Side-chain swaps in a nanobody against a bacterial thiamine-binding protein

The target, a bacterial thiamine-binding protein: MAILQISIIPMGTKTTSVSDYIADVQDFLRERGTPHELHDMGTIIYGNAQDLFALAAQLHELPFVKGSSRVVTNIVVDDRRDKEHGPGEKKASVLRILSARDNEK

The starting nanobody: EVQLVESGGGLVKPGGSLRLSCAASGFTSSNRWNFWFRQAPGKEREFVSAIRQSGRTSYADSVKGRFTISRDNAKNSLYLQMNSLRAEDTAVYYCVTLLFGRYDIDRYWGQGTLVTVSS

Folding the sequences together gives this model.
Amino acid sequence: MAILQISIIPMGTKTTSVSDYIADVQDFLRERGTPHELHDMGTIIYGNAQDLFALAAQLHELPFVKGSSRVVTNIVVDDRRDKEHGPGEKKASVLRILSARDNEK
Amino acid sequence: EVQLVESGGGLVKPGGSLRLSCAASGFTSSNRWNFWFRQAPGKEREFVSAIRQSGRTSYADSVKGRFTISRDNAKNSLYLQMNSLRAEDTAVYYCVTLLFGRYDIDRYWGQGTLVTVSS
């Protein structure tokens, strides 16, 4: 499972507020049933990485529909894969090391 | 083939009312957002109103309280009730539909219907 953080900054528009675009992002995600959280720094979305990148592309397009001429979108993806990469001692050993560091807290 | 056809435009005096309709065909999904946009002569196209898949609506500040968007999913039809019309509402009005696929957004525009508000 991955986590994607997105913030969308529409530019080049005189009539559209940032809050309106944030509301559209929330509506879009609610309507799809996508797990998400709104924060001051942006929106956090949960899912598999391929779906999250496709979703981010759709969200980037929304301000253009409403008349924006330029959009700056900040995206951070944390794609943490806590599964074995295959059977075998080398892979199992690496996975134990990574799991121990993730669980040290 | 996706088609959007607007109707209901015309000449109306200030303070009057018009109801725009948009007939949609060529898609069967209710998984869409619908919009009204308008473009006055010499101006950029501007957002007027939206209705989302959920039924939630929004309006440009300039039309709030005067315009009402609605949709009949069974008829694939979109409506805009325009009341208390003003000269600045004069524009070509466009029906717009966004279809959301898994990996893409398809955007469709109608050809527009002219609304003229003049004394």
């Amino acid at each position: 499972m991955a986590i994607l953080q997105i913030s969308i900054i529409p530019m080049g528009t005189k009539t559209t507020s940032v809050s309106d675009y944030i509301a559209d992002v929330q509506d879009f995600l609610r309507e799809r049933g996508t797990p998400h959280e709104l924060h001051d720094m942006g929106t956090i979305i949960y899912g598999n990485a391929q779906d999250l990148f496709a979703l981010a592309a759709q969200l980037h397009e929304l301000p253009f529909v409403k008349g924006s001429s330029r959009v700056v979108t900040n995206i951070v993806v944390d794609d943490r894969r806590d599964k074995e990469h295959g059977p075998g001692e080398k892979k199992a050993s690496v996975l134990r090391i990574l799991s121990a560091r993730d669980n040290e807290k | 083939e996706v088609q959007l056809v607007e109707s209901g435009g015309g000449l109306v005096k200030p303070g009057g009312s018009l109801r725009l309709s948009c007939a949609a065909s060529g898609f069967t999904s209710s998984n869409r957002w619908n919009f009204w946009f308008r473009q006055a002569p010499g101006k950029e196209r501007e957002f007027v109103s939206a209705i989302r898949q959920s039924g939630r609506t929004s309006y440009a500040d300039s039309v709030k309280g005067r315009f009402t968007i609605s949709r009949d999913n069974a008829k694939n039809s979109l409506y805009l009730q325009m009341n208390s019309l003003r000269a600045e509402d004069t524009a070509v009005y466009y029906c717009v539909t966004l279809l959301f696929g898994r990996y893409d957004i398809d955007r469709y525009w109608g050809q527009g219907t002219l609304v003229t508000v003049s004394s």

The target site is mostly helical. Acidic D20, D24, D27 and E31 line one side, with hydrophobic F28, L62 and V65 nearby. Residues are numbered sequentially along each chain, not by an antibody scheme. All structures and binding outcomes here are computed, not measured.

Each mutant is built on and compared with the working design, the best so far. Initially that is the starting nanobody, which the prediction cannot place reliably on the target.

What do F100L, Y103Q and R107P do in the binder's CDR3 loop?

Prediction: Predicted binding is reduced. Two aromatic rings and a positive charge go, but neither version docks reliably, so contacts cannot explain the result.

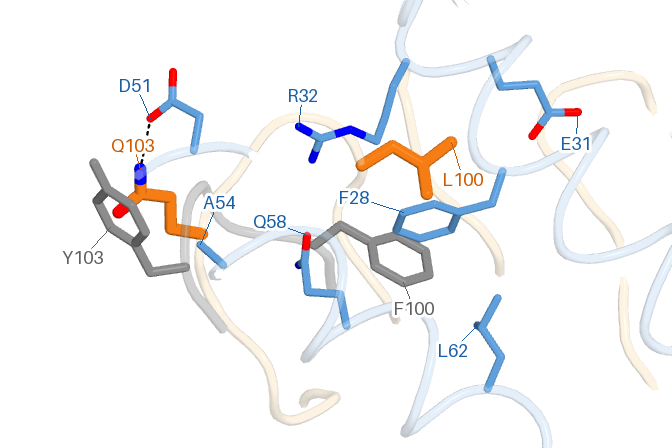
F100L and Y103Q near target F28, A54 and Q58, with old side chains gray, new ones orange and target residues blue. Here and below, any dashes link polar atoms that lie close in one sampled model; the text follows the consensus of the predictions, so the two can differ.

What about R107L alone?

Prediction: Predicted binding is improved, and this becomes the working design. A well-defined complex appears, with binder L107 against target V65. Leucine probably suits that hydrophobic surface better than charged arginine does.

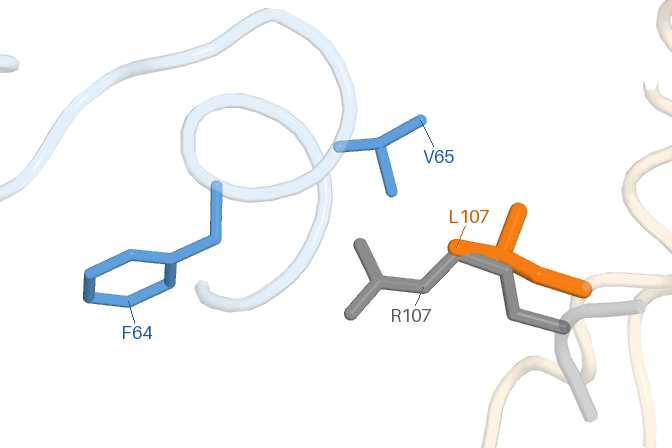
R107L beside target F64 and V65.

How do N31Y and W33R fare in CDR1?

Prediction: Predicted binding is sharply reduced, and the docking turns uncertain. Binder N31 only grazes target E31, whereas W33 hydrogen-bonds to it and lies across target D24, D27, F28 and L62. Losing that broad ring is the likelier cause, though the swaps are not separated.

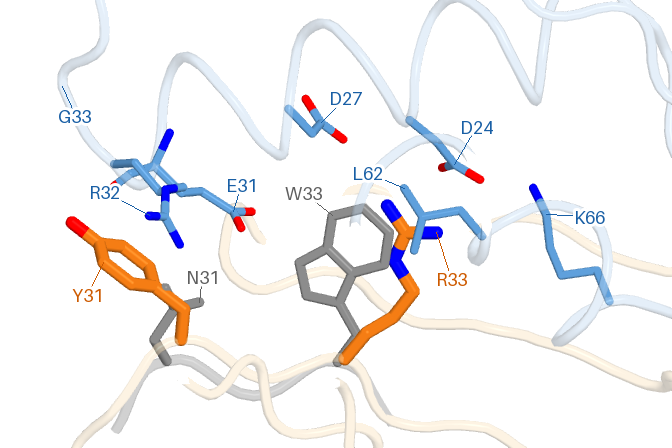
W33R and N31Y laid onto the earlier pose, near target D24, D27, E31 and L62.

What if F35M, R56Y and D104Y change one residue in each CDR?

Prediction: The trio leaves predicted binding greatly reduced, with no dependable placement. In the working design, F35 meets target V65 and K66, D104 has a backbone hydrogen bond with target Q58, and R56 forms salt bridges with target D20, D24 and D27. Tyrosine cannot supply arginine's charge, which may account for part of the loss.

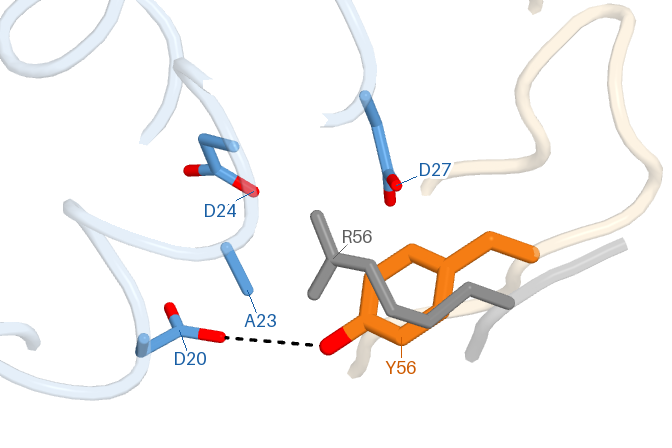
R56Y near target D20, A23, D24 and D27.

How does CDR3 respond to F100I with D104E?

Prediction: Predicted binding is strongly reduced. Binder F100's contacts with target F28 and L62, and D104's bond to target Q58, give way to an uncertain complex. Branched isoleucine may fit poorly, but neither swap is tested alone.

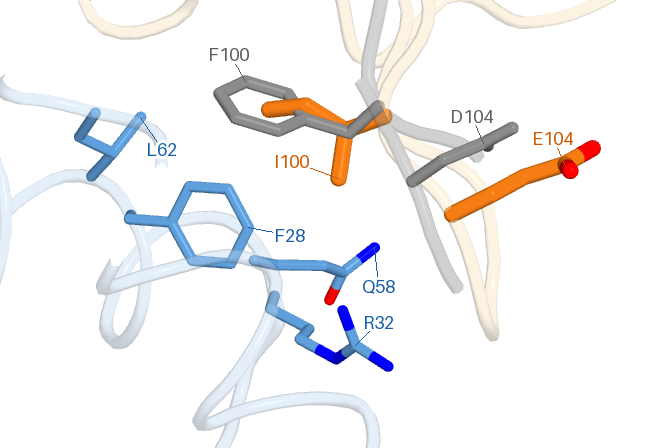
F100I and D104E near target F28, Q58 and L62.

What comes of N31Q, R56Q and Y103H?

Prediction: Predicted binding is much reduced, and no clear arrangement emerges. Binder Y103 normally rests on target A54, while R56 serves the target's three aspartates. Removing that charge is again a plausible cause, without being isolated.

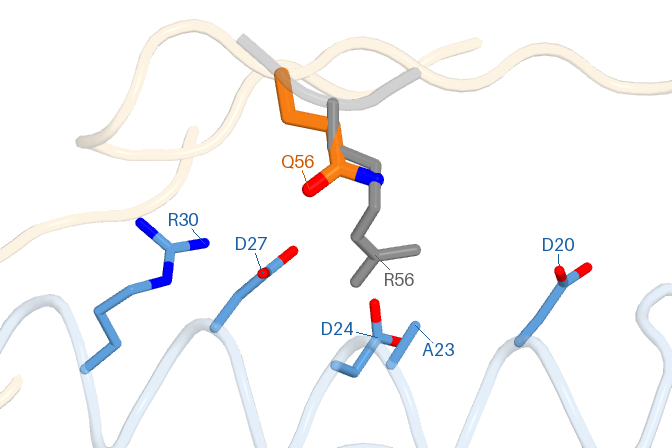
R56Q near target D20, D24 and D27.

What happens with N31S in CDR1 and I105L in CDR3?

Prediction: Predicted binding is improved, and both swaps are kept. Binder S31 turns a glancing contact with target E31 into a hydrogen bond, while L105 retains target Q58 and E61 and reaches L62 too. Either gain could outweigh the losses elsewhere, which include binder R102's salt bridge to target D51.

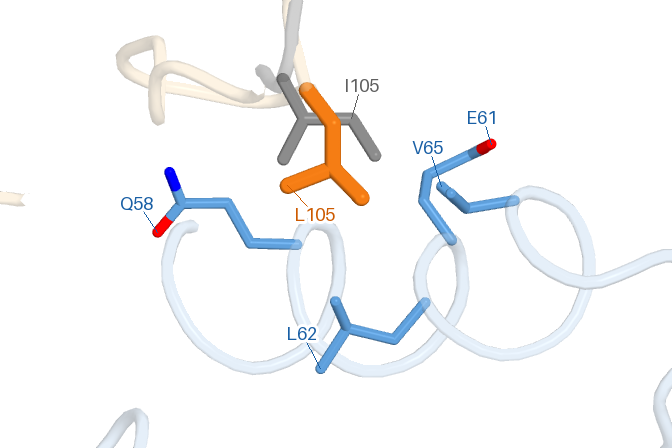
I105L among target Q58, E61, L62 and V65.

What about F100K paired with D104E?

Prediction: Predicted binding is essentially unchanged, so neither is kept. Binder K100 stays against target F28 and adds a salt bridge to E31, and binder E104 gains a backbone hydrogen bond with target Q58. Lost contacts, including binder F37 with target V65, may offset these.

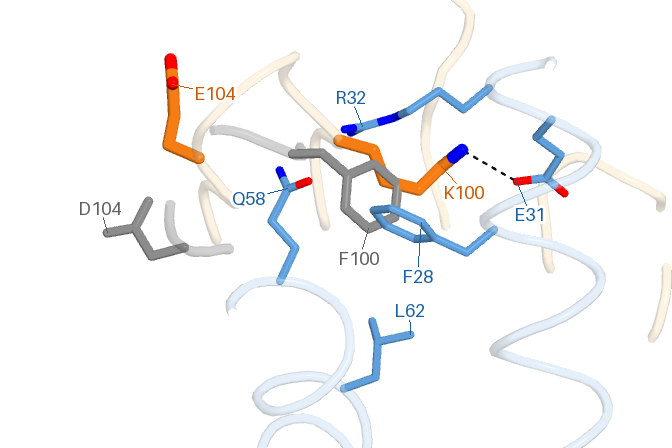
F100K and D104E near target F28, E31 and Q58.

Where do S58Y in CDR2 and Y103S in CDR3 lead?

Prediction: Predicted binding is heavily reduced, and the nanobody docks differently. Small S58 sits lightly by target D20 and K66, but Y58 meets target L98, R101 and D102 instead. Binder position 103 leaves target A54 and just brushes V76. Added bulk at 58 or the lost ring at 103 could disfavor the original placement.

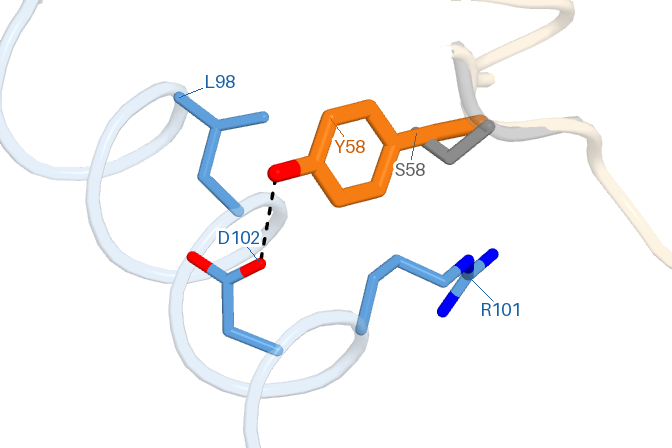
S58Y with the old binder laid onto the new pose, near target L98, R101 and D102.

How do S31N, S54R and F100A compare?

Prediction: Predicted binding is about the same, and the working design stands. Binder N31 loses serine's hydrogen bond to target E31. Binder R54 trades a bond to target D27 for a backbone bond with E31, but approaches the target's like-charged R30. Even alanine at 100 touches target F28, suggesting that a ring is dispensable there.

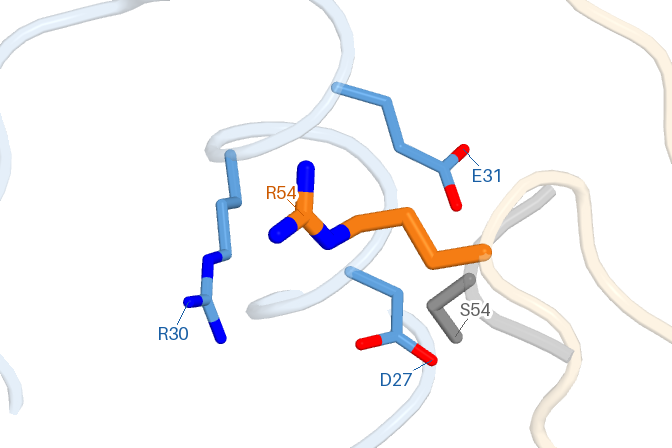
S54R near target D27, R30 and E31.

What is the effect of the aromatic swaps S54Y, L98F and R102Y?

Prediction: They leave predicted binding sharply reduced and the placement unresolved. Beforehand, binder S54 hydrogen-bonds to target D27, while binder L98 and R102 only skim the surface. The rings may crowd the interface, though the contacts identify no culprit.

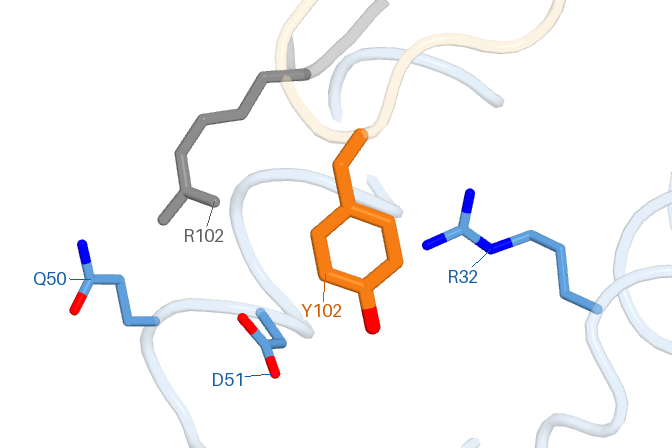
R102Y laid onto the earlier pose, near target R32, Q50 and D51.

And F100M by itself?

Prediction: Predicted binding is effectively unchanged, and the swap is set aside. Methionine leans on target F28 as phenylalanine does, so a flexible hydrophobic chain appears to serve equally well.

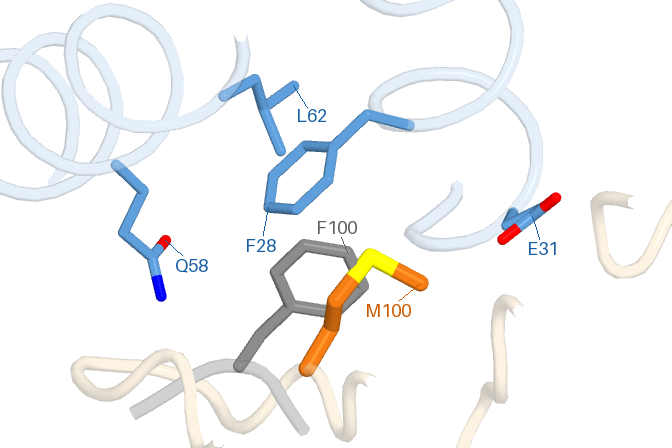
F100M near target F28, E31, Q58 and L62.

What does R52Y do alone in CDR2?

Prediction: Predicted binding holds roughly level, so R52 stays. Arginine forms salt bridges with target D20 and D24 but sits near the target's positive K66. Tyrosine hydrogen-bonds to both D24 and K66, so relief from repulsion may balance the lost attraction.

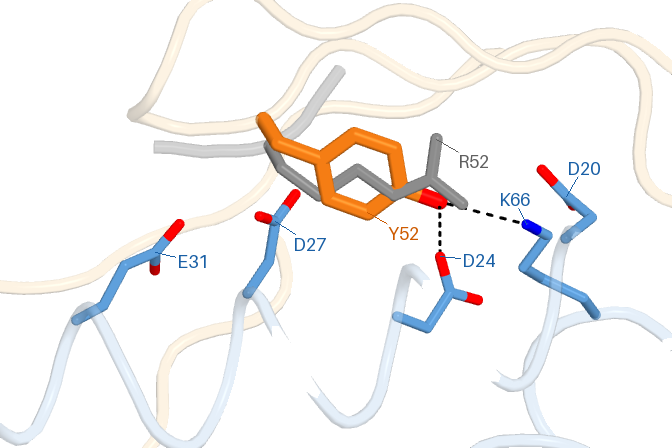
R52Y near target D20, D24 and K66.

How do R102P, L105I and L107R play out in CDR3?

Prediction: Predicted binding is greatly reduced, with no trustworthy docking. The mutant gives up the leucines that cover target Q58, E61, L62 and V65, and proline may distort the loop. The result fits the earlier preference for leucine at 107.

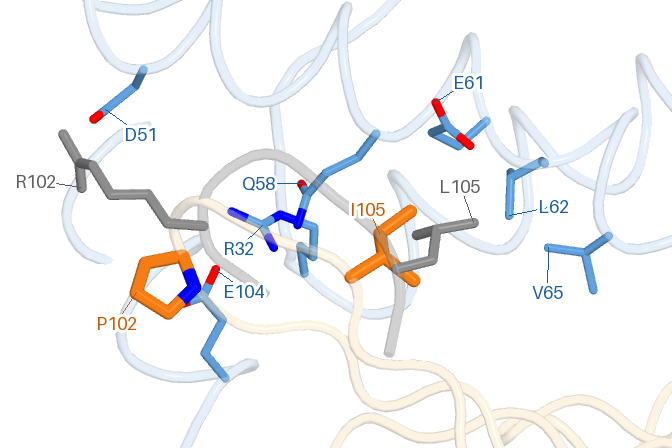
L105I and R102P near target D51, Q58, E61 and L62.

What follows from F35E, S54D and L105Y?

Prediction: Predicted binding is severely reduced, and the complex is poorly defined. One new acid replaces the ring against target V65, and another replaces the serine bonded to acidic target D27. Both look chemically mismatched, and tyrosine may be too large for leucine's place by target L62.

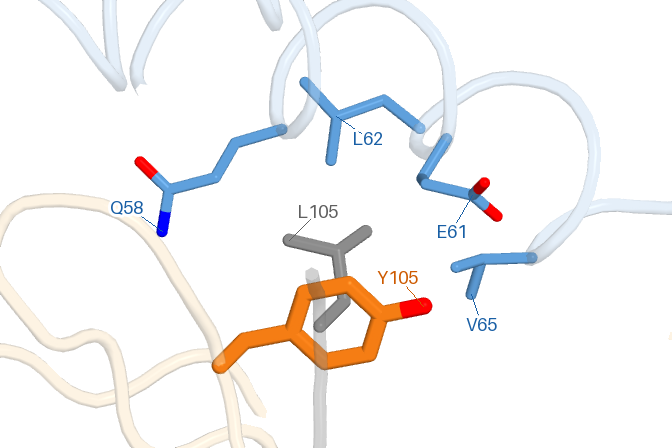
L105Y laid onto the earlier pose, near target Q58, E61, L62 and V65.

What if R52Y and F100K come together?

Prediction: Predicted binding is improved, and both join the working design. Binder Y52 again replaces salt bridges with hydrogen bonds to target D24 and K66, while K100 keeps target F28 and pairs with E31. Neither helps in its earlier mutant, so the gain may depend on the combination, which moves a positive charge away from target K66 and toward E31.

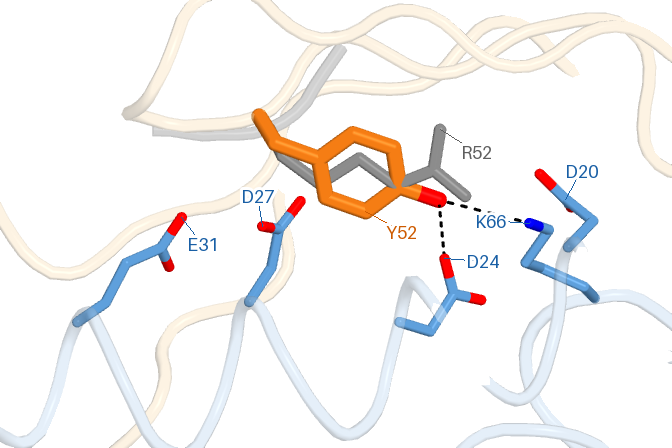
R52Y among target D20, D24, E31 and K66.

What do S29L, K100T and D106Y bring?

Prediction: With these, predicted binding is improved, and all three are kept. Binder T100 retains target F28 but loses the E31 salt bridge, and binder positions 29 and 106 make no lasting target contact before or after. Elsewhere, binder F47 reaches target T16 and binder L105 regains target L62. The contacts do not clearly explain the gain.

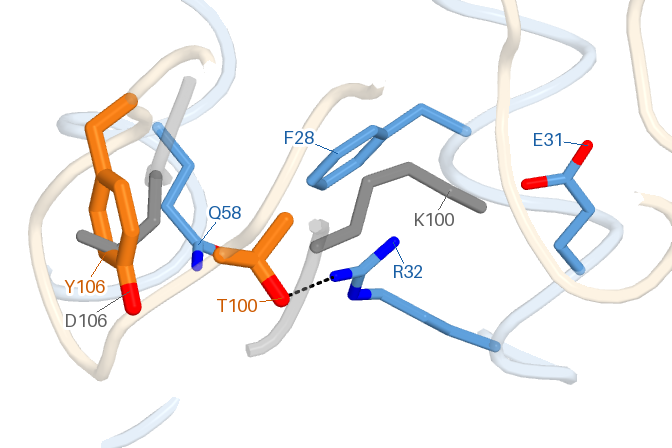
K100T and D106Y near target F28, E31, R32 and Q58.

The best design overall carries S29L, N31S, R52Y, F100T, I105L, D106Y and R107L. Its predicted binding is greatly improved over the start, with a confidently modelled interface.

Its sequence: EVQLVESGGGLVKPGGSLRLSCAASGFTLSSRWNFWFRQAPGKEREFVSAIYQSGRTSYADSVKGRFTISRDNAKNSLYLQMNSLRAEDTAVYYCVTLLTGRYDLYLYWGQGTLVTVSS

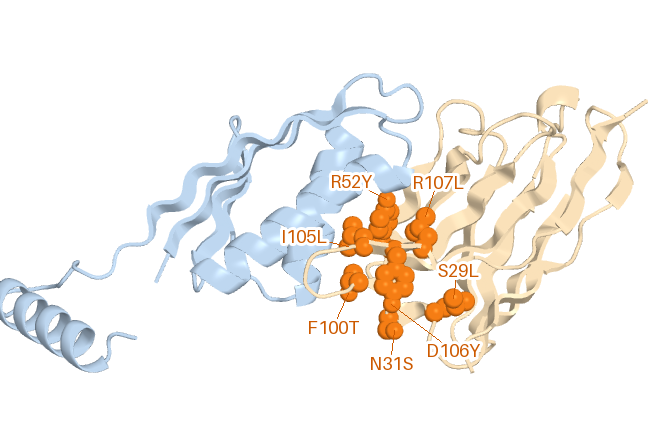
The final complex, with the target pale blue, the binder pale orange and side chains that differ from the start as orange spheres.

What does this target want from a binder?

The predictions favor hydrophobic cover for target F28, L62 and V65, supplied by binder W33, F35, F37, L105 and L107. Of these, only L107 has its benefit shown by a lone swap. Along the acidic helix, they favor positive R56 facing target D20, D24 and D27, with hydrogen-bonding binder residues around it: Y52 and S58 link aspartates and target K66, and Q53 meets target E31. Binder R102 and Y103 complete the interface at target D51 and A54.

Binder position 100 accepts varied side chains against target F28, although the mutants containing leucine or isoleucine there fare worse. The predictions disfavor combinations that remove W33, R56 or Y103, put charge against target V65, or add rings at lightly touching binder positions such as 58, 98 and 102.